Designing a nanobody against a Bacillales kinase

The target is a kinase from Bacillales, or possibly one domain of it: MATFLLGDYVTAHYKTGKYIGEIAEDRGHVYVVKVLAVLKHPQQGDLHNPGQTENVFFHQRKALSFSEKANVSKSVVKPFNGDIPDYQQSLKQAVDQLKNKLQKDNAFNQKATRQLEQLEQQYFG

The starting nanobody, numbered sequentially like the target, is: DVQLQESGGGLVQAGGSLRLSCAASGSLSSYNRVGWWRQAPGKEREFVARILSSGIIQLADSVKGRFTISIDSAENTLALQMNRLKPEDTAVYYCFARKRKLYWGQGTQVTVSS

Modelled complex:
């Protein structure tokens, strides 16, 4: 398994999102990664229950913020050797990419898009 | 963009010393990372040493105790002091500086004869 030093730049999956970040700490079983950019916005909604009944709660999931730290499994951490994009620009692009994936007209996608639109107001507002 | 120019490479016998310098066209103190990588023939470029903006110094295990990295703020140069050189240290050594973008120098050849 590849090992990383403090300060190494990496990509890391965290929940349903993907980020560029910096190794801030090695805690043995996990790395603490400080977020520098968003590559993939977290999925919206409850992915457990795709059935016919509406959930009372459709989960909104924010991307990790600039400089926010997250514990990530070492198995999902990979080297990053490219240029680090501007955080706000990367977040905008990640939101747009997810909205594009949700363009098929169905109830789940409509609810997920509504959550992303609310998040856009919070992020860029 | 910063321009980086390495110097100080050459041929040295095993056990000898060399000091590499890297002159930068812009202030090295403004970068998040400055340091050195090296590439031996037929191998991938590998990490040697770096200085983080916090002042933390990191060295590859293979060079700990033998190599020292420093910045001369007055001359705006990055130095790599290499002692007790071994044939396996033979490589092209590259200076780098990074903020969001990663900038490389042209490289300087270090050859250590047995």
């Amino acid at each position: 398994m590849a090992t990383f030093l403090l300060g190494d730049y990496v990509t890391a999956h965290y929940k349903t999102g993907k980020y560029i970040g910096e190794i801030a700490e090695d805690r043995g079983h996990v790395y603490v990664v400080k977020v520098l950019a968003v590559l993939k916005h977290p999925q919206q909604g409850d992915l457990h229950n795709p059935g016919q009944t509406e959930n009372v709660f459709f989960h909104q999931r924010k991307a990790l913020s600039f400089s926010e730290k997250a514990n990530v499994s070492k198995s999902v951490v990979k080297p990053f050797n490219g240029d680090i994009p501007d955080y706000q620009q990367s977040l905008k692009q990640a939101v747009d990419q997810l909205k594009n994936k949700l363009q098929k007209d169905n109830a789940f996608n409509q609810k997920a898009t509504r959550q992303l639109e609310q998040l856009e107001q919070q992020y860029f507002g | 963009d910063v321009q980086l120019q390495e110097s100080g490479g050459g041929l040295v016998q095993a056990g000898g010393s060399l000091r590499l310098s890297c002159a930068a066209s812009g202030s090295l103190s403004s970068y998040n990372r400055v340091g050195w990588w090296r590439q031996a023939p037929g191998k991938e470029r590998e990490f040697v040493a770096r200085i983080l903006s916090s002042g933390i110094i990191q060295l590859a295990d293979s060079v700990k105790g033998r190599f020292t990295i420093s910045i001369d703020s007055a001359e705006n140069t990055l130095a790599l002091q290499m002692n007790r050189l071994k044939p396996e240290d033979t490589a092209v050594y590259y200076c780098f500086a990074r903020k969001r973008k990663l900038y490389w120098g042209q490289g300087t050849q270090v050859t250590v004869s047995s």

Every structure and binding outcome described here comes from computation, not from experiment.

Trial 1 makes R50H/R98M/R100Y, replacing one binder arginine in CDR2 and two in CDR3. The starting design has no reliable placement on the target, so their contacts are unknown. Predicted affinity falls, and the start remains the working design. The variant cannot be placed reliably either, leaving no contacts to explain the result.

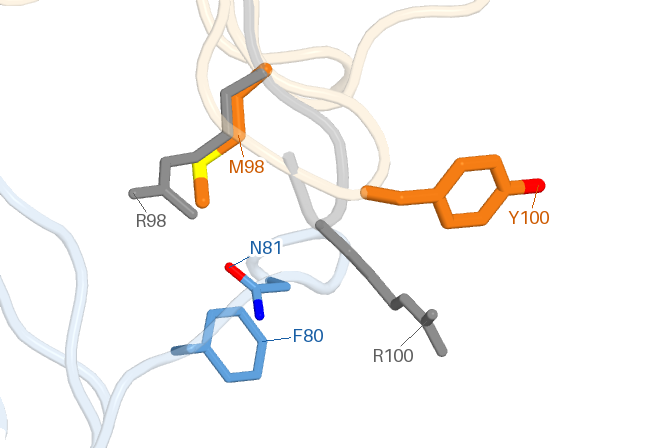
R98M and R100Y near target F80 and N81, with the old binder laid onto the new pose; old side chains are gray, new ones orange and target residues blue. Here and below, any dashes link polar atoms that lie close in one sampled model; some don't hold up in repeat predictions, and the text doesn't count them.

Trial 2 makes N32D/Q58N/R98Q, one mutation in each CDR, again with no known contacts beforehand. Predicted affinity rises, and this becomes the working design. An interface now emerges: binder Q98 rests against target Y9 and hydrogen bonds to the backbone of target G82, binder N58 lies against target L5, and binder D32 grazes target Y9. Glutamine may suit a spot offering both a ring and a backbone partner, although no mutation can be credited alone.

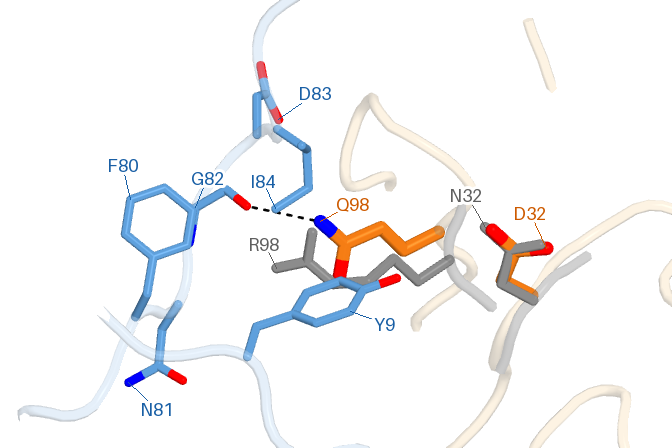
R98Q and N32D with target Y9 and F80 through I84.

Trial 3 makes L52E/K99R. Binder L52, in CDR2, brushes target L6 and G7, while binder K99, in CDR3, lightly touches target Y9 and I84. Predicted binding is much weaker, and neither mutation is kept. The variant has no dependable pose. A carboxylate may be unwelcome beside the target's leucine and glycine, but the paired change leaves that uncertain.

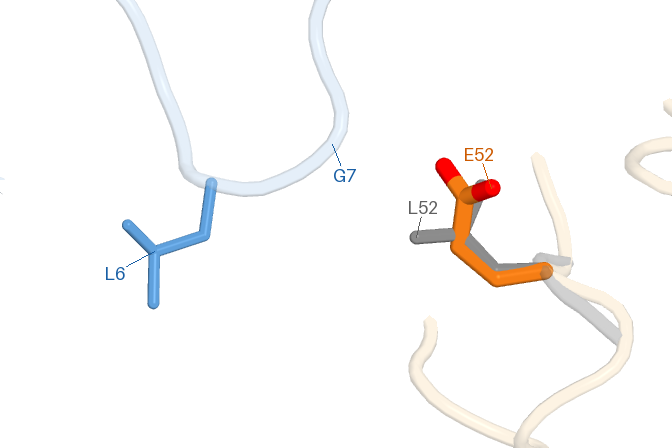
L52E beside target L6 and G7, with the variant laid onto the earlier pose.

Trial 4 makes I56T in CDR2, where the isoleucine has no consistent contact with the target. Predicted affinity is essentially unchanged, so the working design keeps I56. Threonine finds no regular partner either, which suggests that this position lies outside the interface.

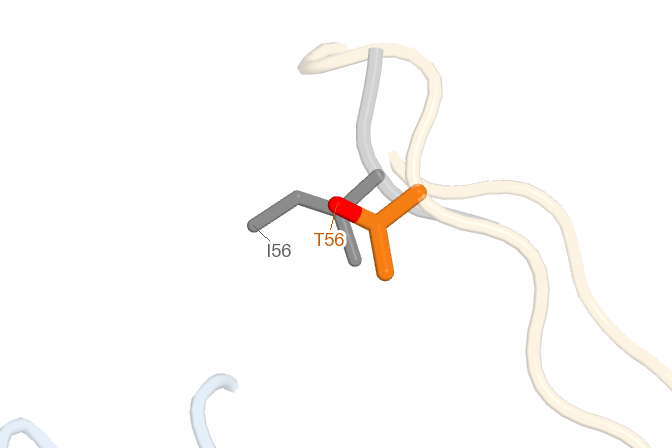
I56T, with no target residue close enough to draw.

Trial 5 makes R50F in CDR2. The arginine hydrogen bonds to the backbone of target L6 and lies against target D8, forming a salt bridge with it. Predicted affinity falls sharply, and R50 stays. The binder can no longer be placed with confidence, probably because phenylalanine offers neither a positive charge nor a side-chain hydrogen bond donor.

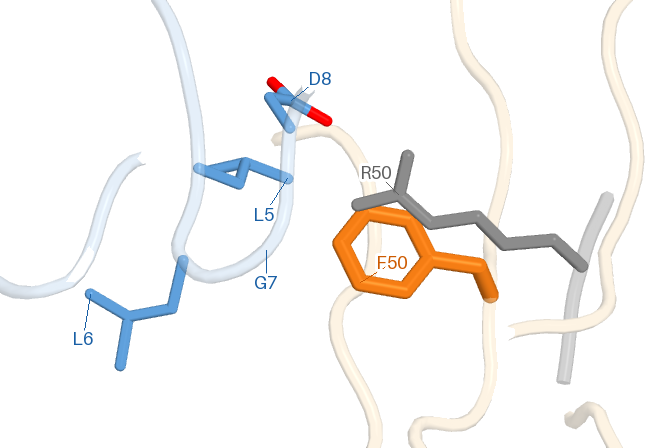
R50F with target L5, L6, G7 and D8.

Trial 6 makes R50H/R100Q. Binder R50 holds target L6 and D8; binder R100, in CDR3, pairs its backbone with that of target I84 and rests on target I84 and D86. The pair is expected to reduce affinity greatly and is dropped. No clear pose remains. Histidine, shorter and mostly neutral, is probably a poor partner for target D8, though losing R100 may also matter.

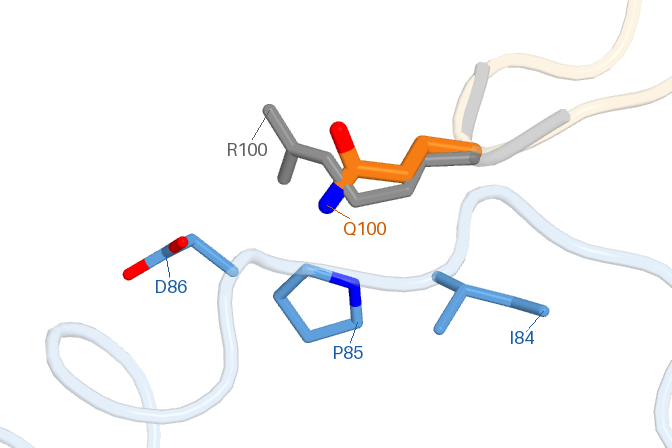
R100Q with target I84, P85 and D86.

Trial 7 makes L52M/Q98W. Binder L52 skims target L6 and G7, and binder Q98 links target Y9 with the G82 backbone. Predicted affinity is far lower, so the working design stands. The variant's placement is uncertain. Tryptophan may be too bulky for the space glutamine occupies, but its effect cannot be separated from methionine's.

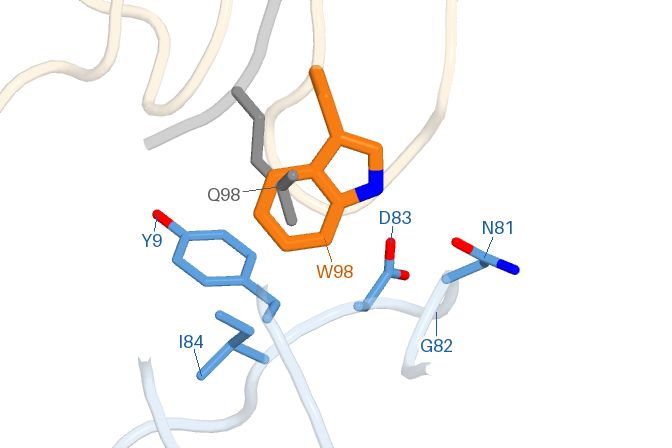
Q98W with target Y9 and N81 through I84.

Trial 8 makes R33K/R50T. Binder R33, in CDR1, hydrogen bonds to the backbone of target G7 and leans on target Y9, while binder R50 engages target L6 and D8. Predicted affinity decreases steeply, and both arginines stay. No contacts can be trusted in the variant. Lysine keeps the charge but lacks arginine's flat guanidinium group, and threonine loses both charge and reach; either could contribute.

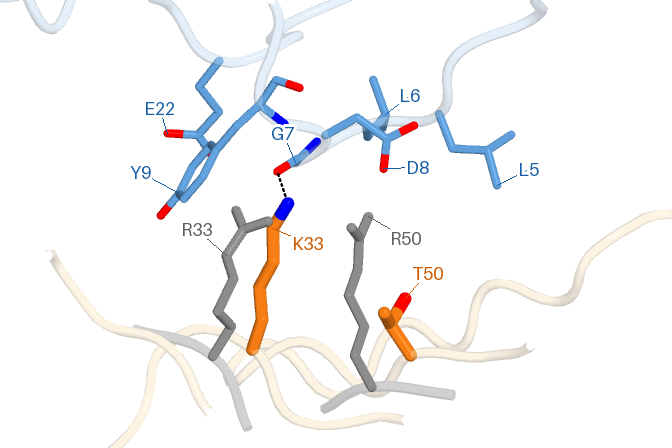
R33K and R50T with target L5 through Y9 and E22.

Trial 9 makes R50I/R100P, changing the arginines that meet target L6 and D8 and target I84 and D86, respectively. Predicted binding is far weaker, and the pair is discarded. There is no reliable pose. Isoleucine cannot form a salt bridge, and proline lacks a backbone NH and constrains the loop, so both patches may suffer.

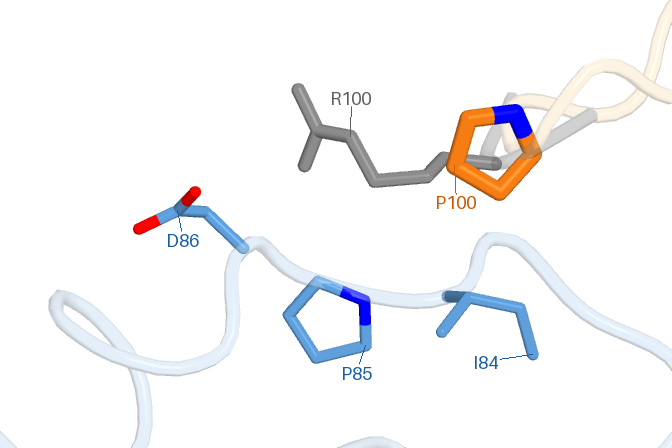
R100P near target I84, P85 and D86, with the variant laid onto the earlier pose.

Trial 10 makes R100N/L102P in CDR3. Binder R100 sits on target I84 and D86, while binder L102 rests on target G82 and makes a backbone hydrogen bond to target D83. Predicted affinity is much lower, leaving the working design unchanged. The pose becomes uncertain. Proline may disrupt the backbone bonding, and the shorter asparagine may give up packing.

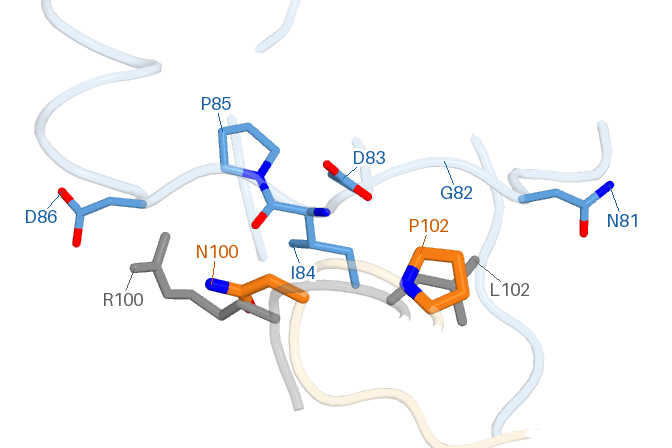
R100N and L102P with target N81 through D86.

Trial 11 makes Y31E/L52F. Binder Y31, in CDR1, has no lasting target contact, and binder L52 only grazes target L6 and G7. Predicted affinity increases, and both mutations enter the working design. E31 also lacks a steady partner, but F52 lies against target G7. In the binder framework, F47 gains contact with target L5 while W37 loses contact with target N81. Glycine leaves the backbone accessible to a flat ring, which may explain the gain, although E31 could contribute.

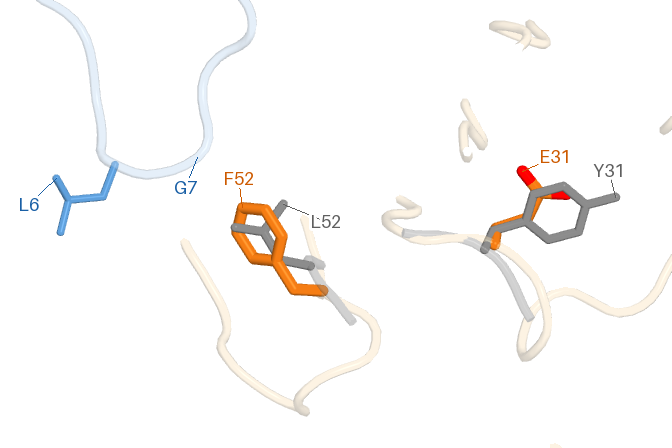
L52F and Y31E with target L6 and G7.

Trial 12 makes L102I. The leucine now rests on target N81 and G82 and keeps its backbone hydrogen bond to target D83. Predicted affinity falls a long way, so L102 stays. Isoleucine preserves the hydrogen bond but loses the packing. Branching closer to the backbone probably spoils the fit, even though size and hydrophobicity are similar.

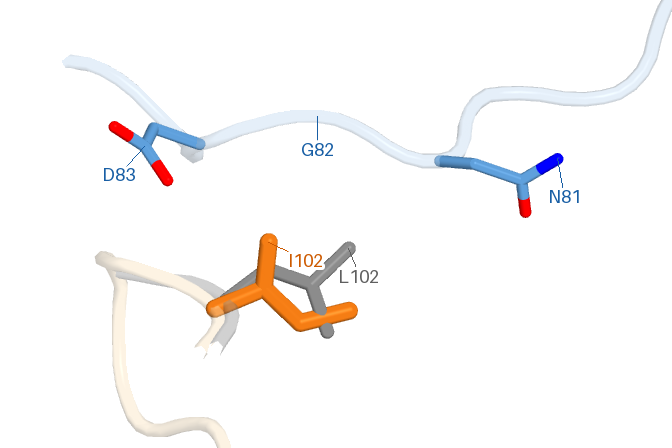
L102I with target N81, G82 and D83.

Trial 13 makes K99R alone, at a lysine that just reaches target Y9 and I84. Predicted binding is stronger, and R99 joins the working design. The arginine merely brushes target Y9, but binder D32 gains a hydrogen bond to that tyrosine and binder K101 gains a salt bridge with target D83. The benefit may be indirect, through loop positioning. It also points to L52E as the likelier problem in trial 3, though the background differs.

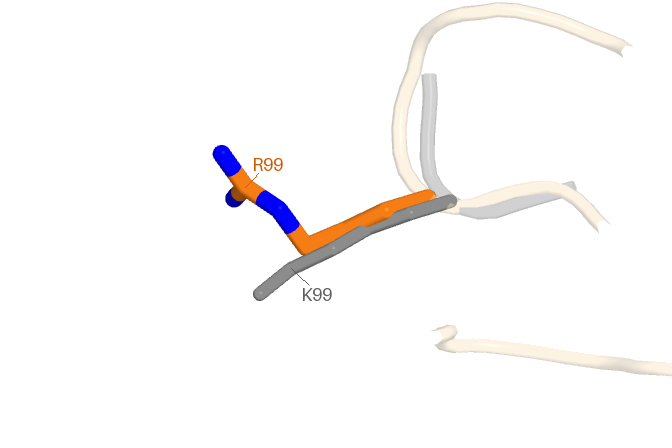
K99R, with no target residue near enough to draw.

Trial 14 makes D32R/R33T/F52V. Binder D32 and R33 both hydrogen bond to target Y9, and binder F52 covers target G7. R33 also leans on that tyrosine, bonds to the target G7 backbone and now forms a salt bridge with target E22. Predicted affinity decreases greatly, and none of the three is kept. No dependable pose survives, plausibly because a charge reversal and two shortened side chains disturb the same patch.

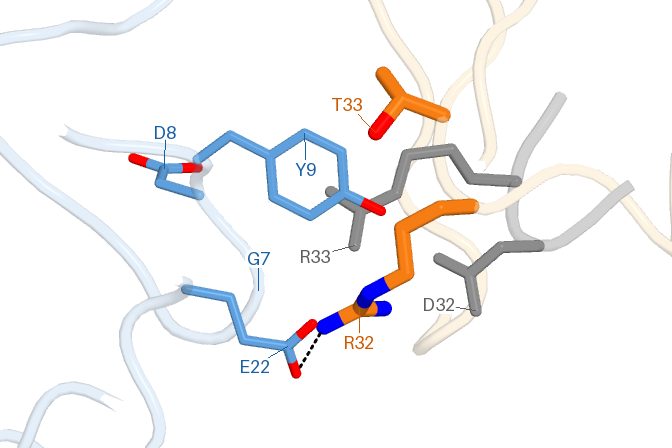
R33T and D32R with target G7, D8, Y9 and E22.

Trial 15 makes F52Y, adding a hydroxyl to the ring that lies on target G7. The mutation is expected to reduce affinity severely, so F52 remains. The variant has no trustworthy contacts to show why. The hydroxyl may crowd the site or become buried without a hydrogen bond partner.

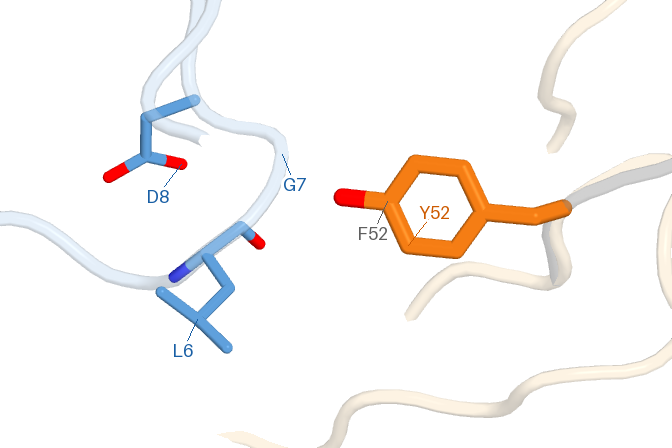
F52Y near target L6, G7 and D8, with the variant laid onto the earlier pose.

Trial 16 makes R33G/R100L. Binder R33 engages target G7, Y9 and E22, while binder R100 holds target I84 and D86, now with a salt bridge to the latter. Predicted binding is much weaker, and the working design is retained. The binder loses its defined placement. Neither replacement can pair with an acidic residue, a likely cost that cannot be divided between them.

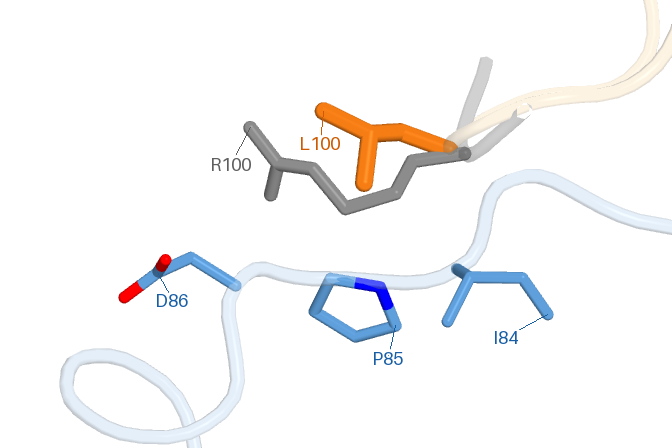
R100L near target I84, P85 and D86, with the variant laid onto the earlier pose.

The best design comes from trial 13 and carries Y31E/N32D/L52F/Q58N/R98Q/K99R. Its predicted affinity is far higher than the start's, and its interface is modelled with moderate confidence. Its sequence is: DVQLQESGGGLVQAGGSLRLSCAASGSLSSEDRVGWWRQAPGKEREFVARIFSSGIINLADSVKGRFTISIDSAENTLALQMNRLKPEDTAVYYCFAQRRKLYWGQGTQVTVSS

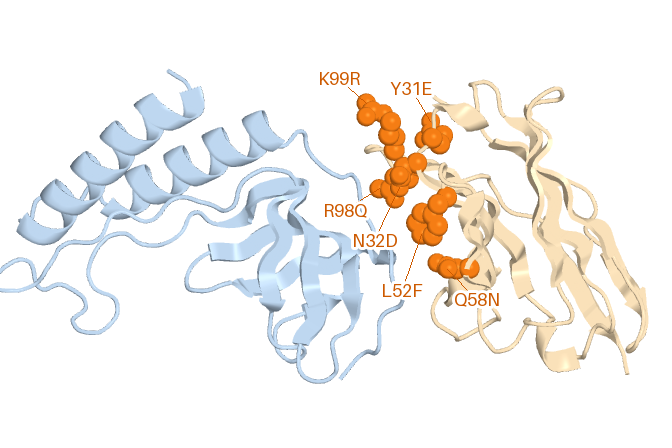
The final complex, with the target pale blue, the binder pale orange and side chains that differ from the start as orange spheres.

The predictions favor a binder that spans two patches of this target. For the patch formed by target L5 through Y9 and E22, they favor arginines at binder positions 33 and 50, each combining a salt bridge with a hydrogen bond to the target backbone. The evidence is clearest for R50, which is also mutated alone. Nonpolar rings at binder 47 and 52 cover target L5 and G7, binder D32 hydrogen bonds to target Y9, and binder Q98 connects that tyrosine to the second patch.

Along that patch, target N81 through D86, the predictions favor CDR3 backbone hydrogen bonds at binder 100 and 102, positive side chains at 100 and 101 facing target D86 and D83, and leucine at 102. Arginine is preferred to lysine at binder 99 despite little direct contact. They disfavor losing R50 and even the modest changes F52Y and L102I. On evidence from combined mutations only, they also argue against replacing R33 or R100, putting glutamate at 52 or tryptophan at 98, and placing proline where CDR3 bonds through its backbone.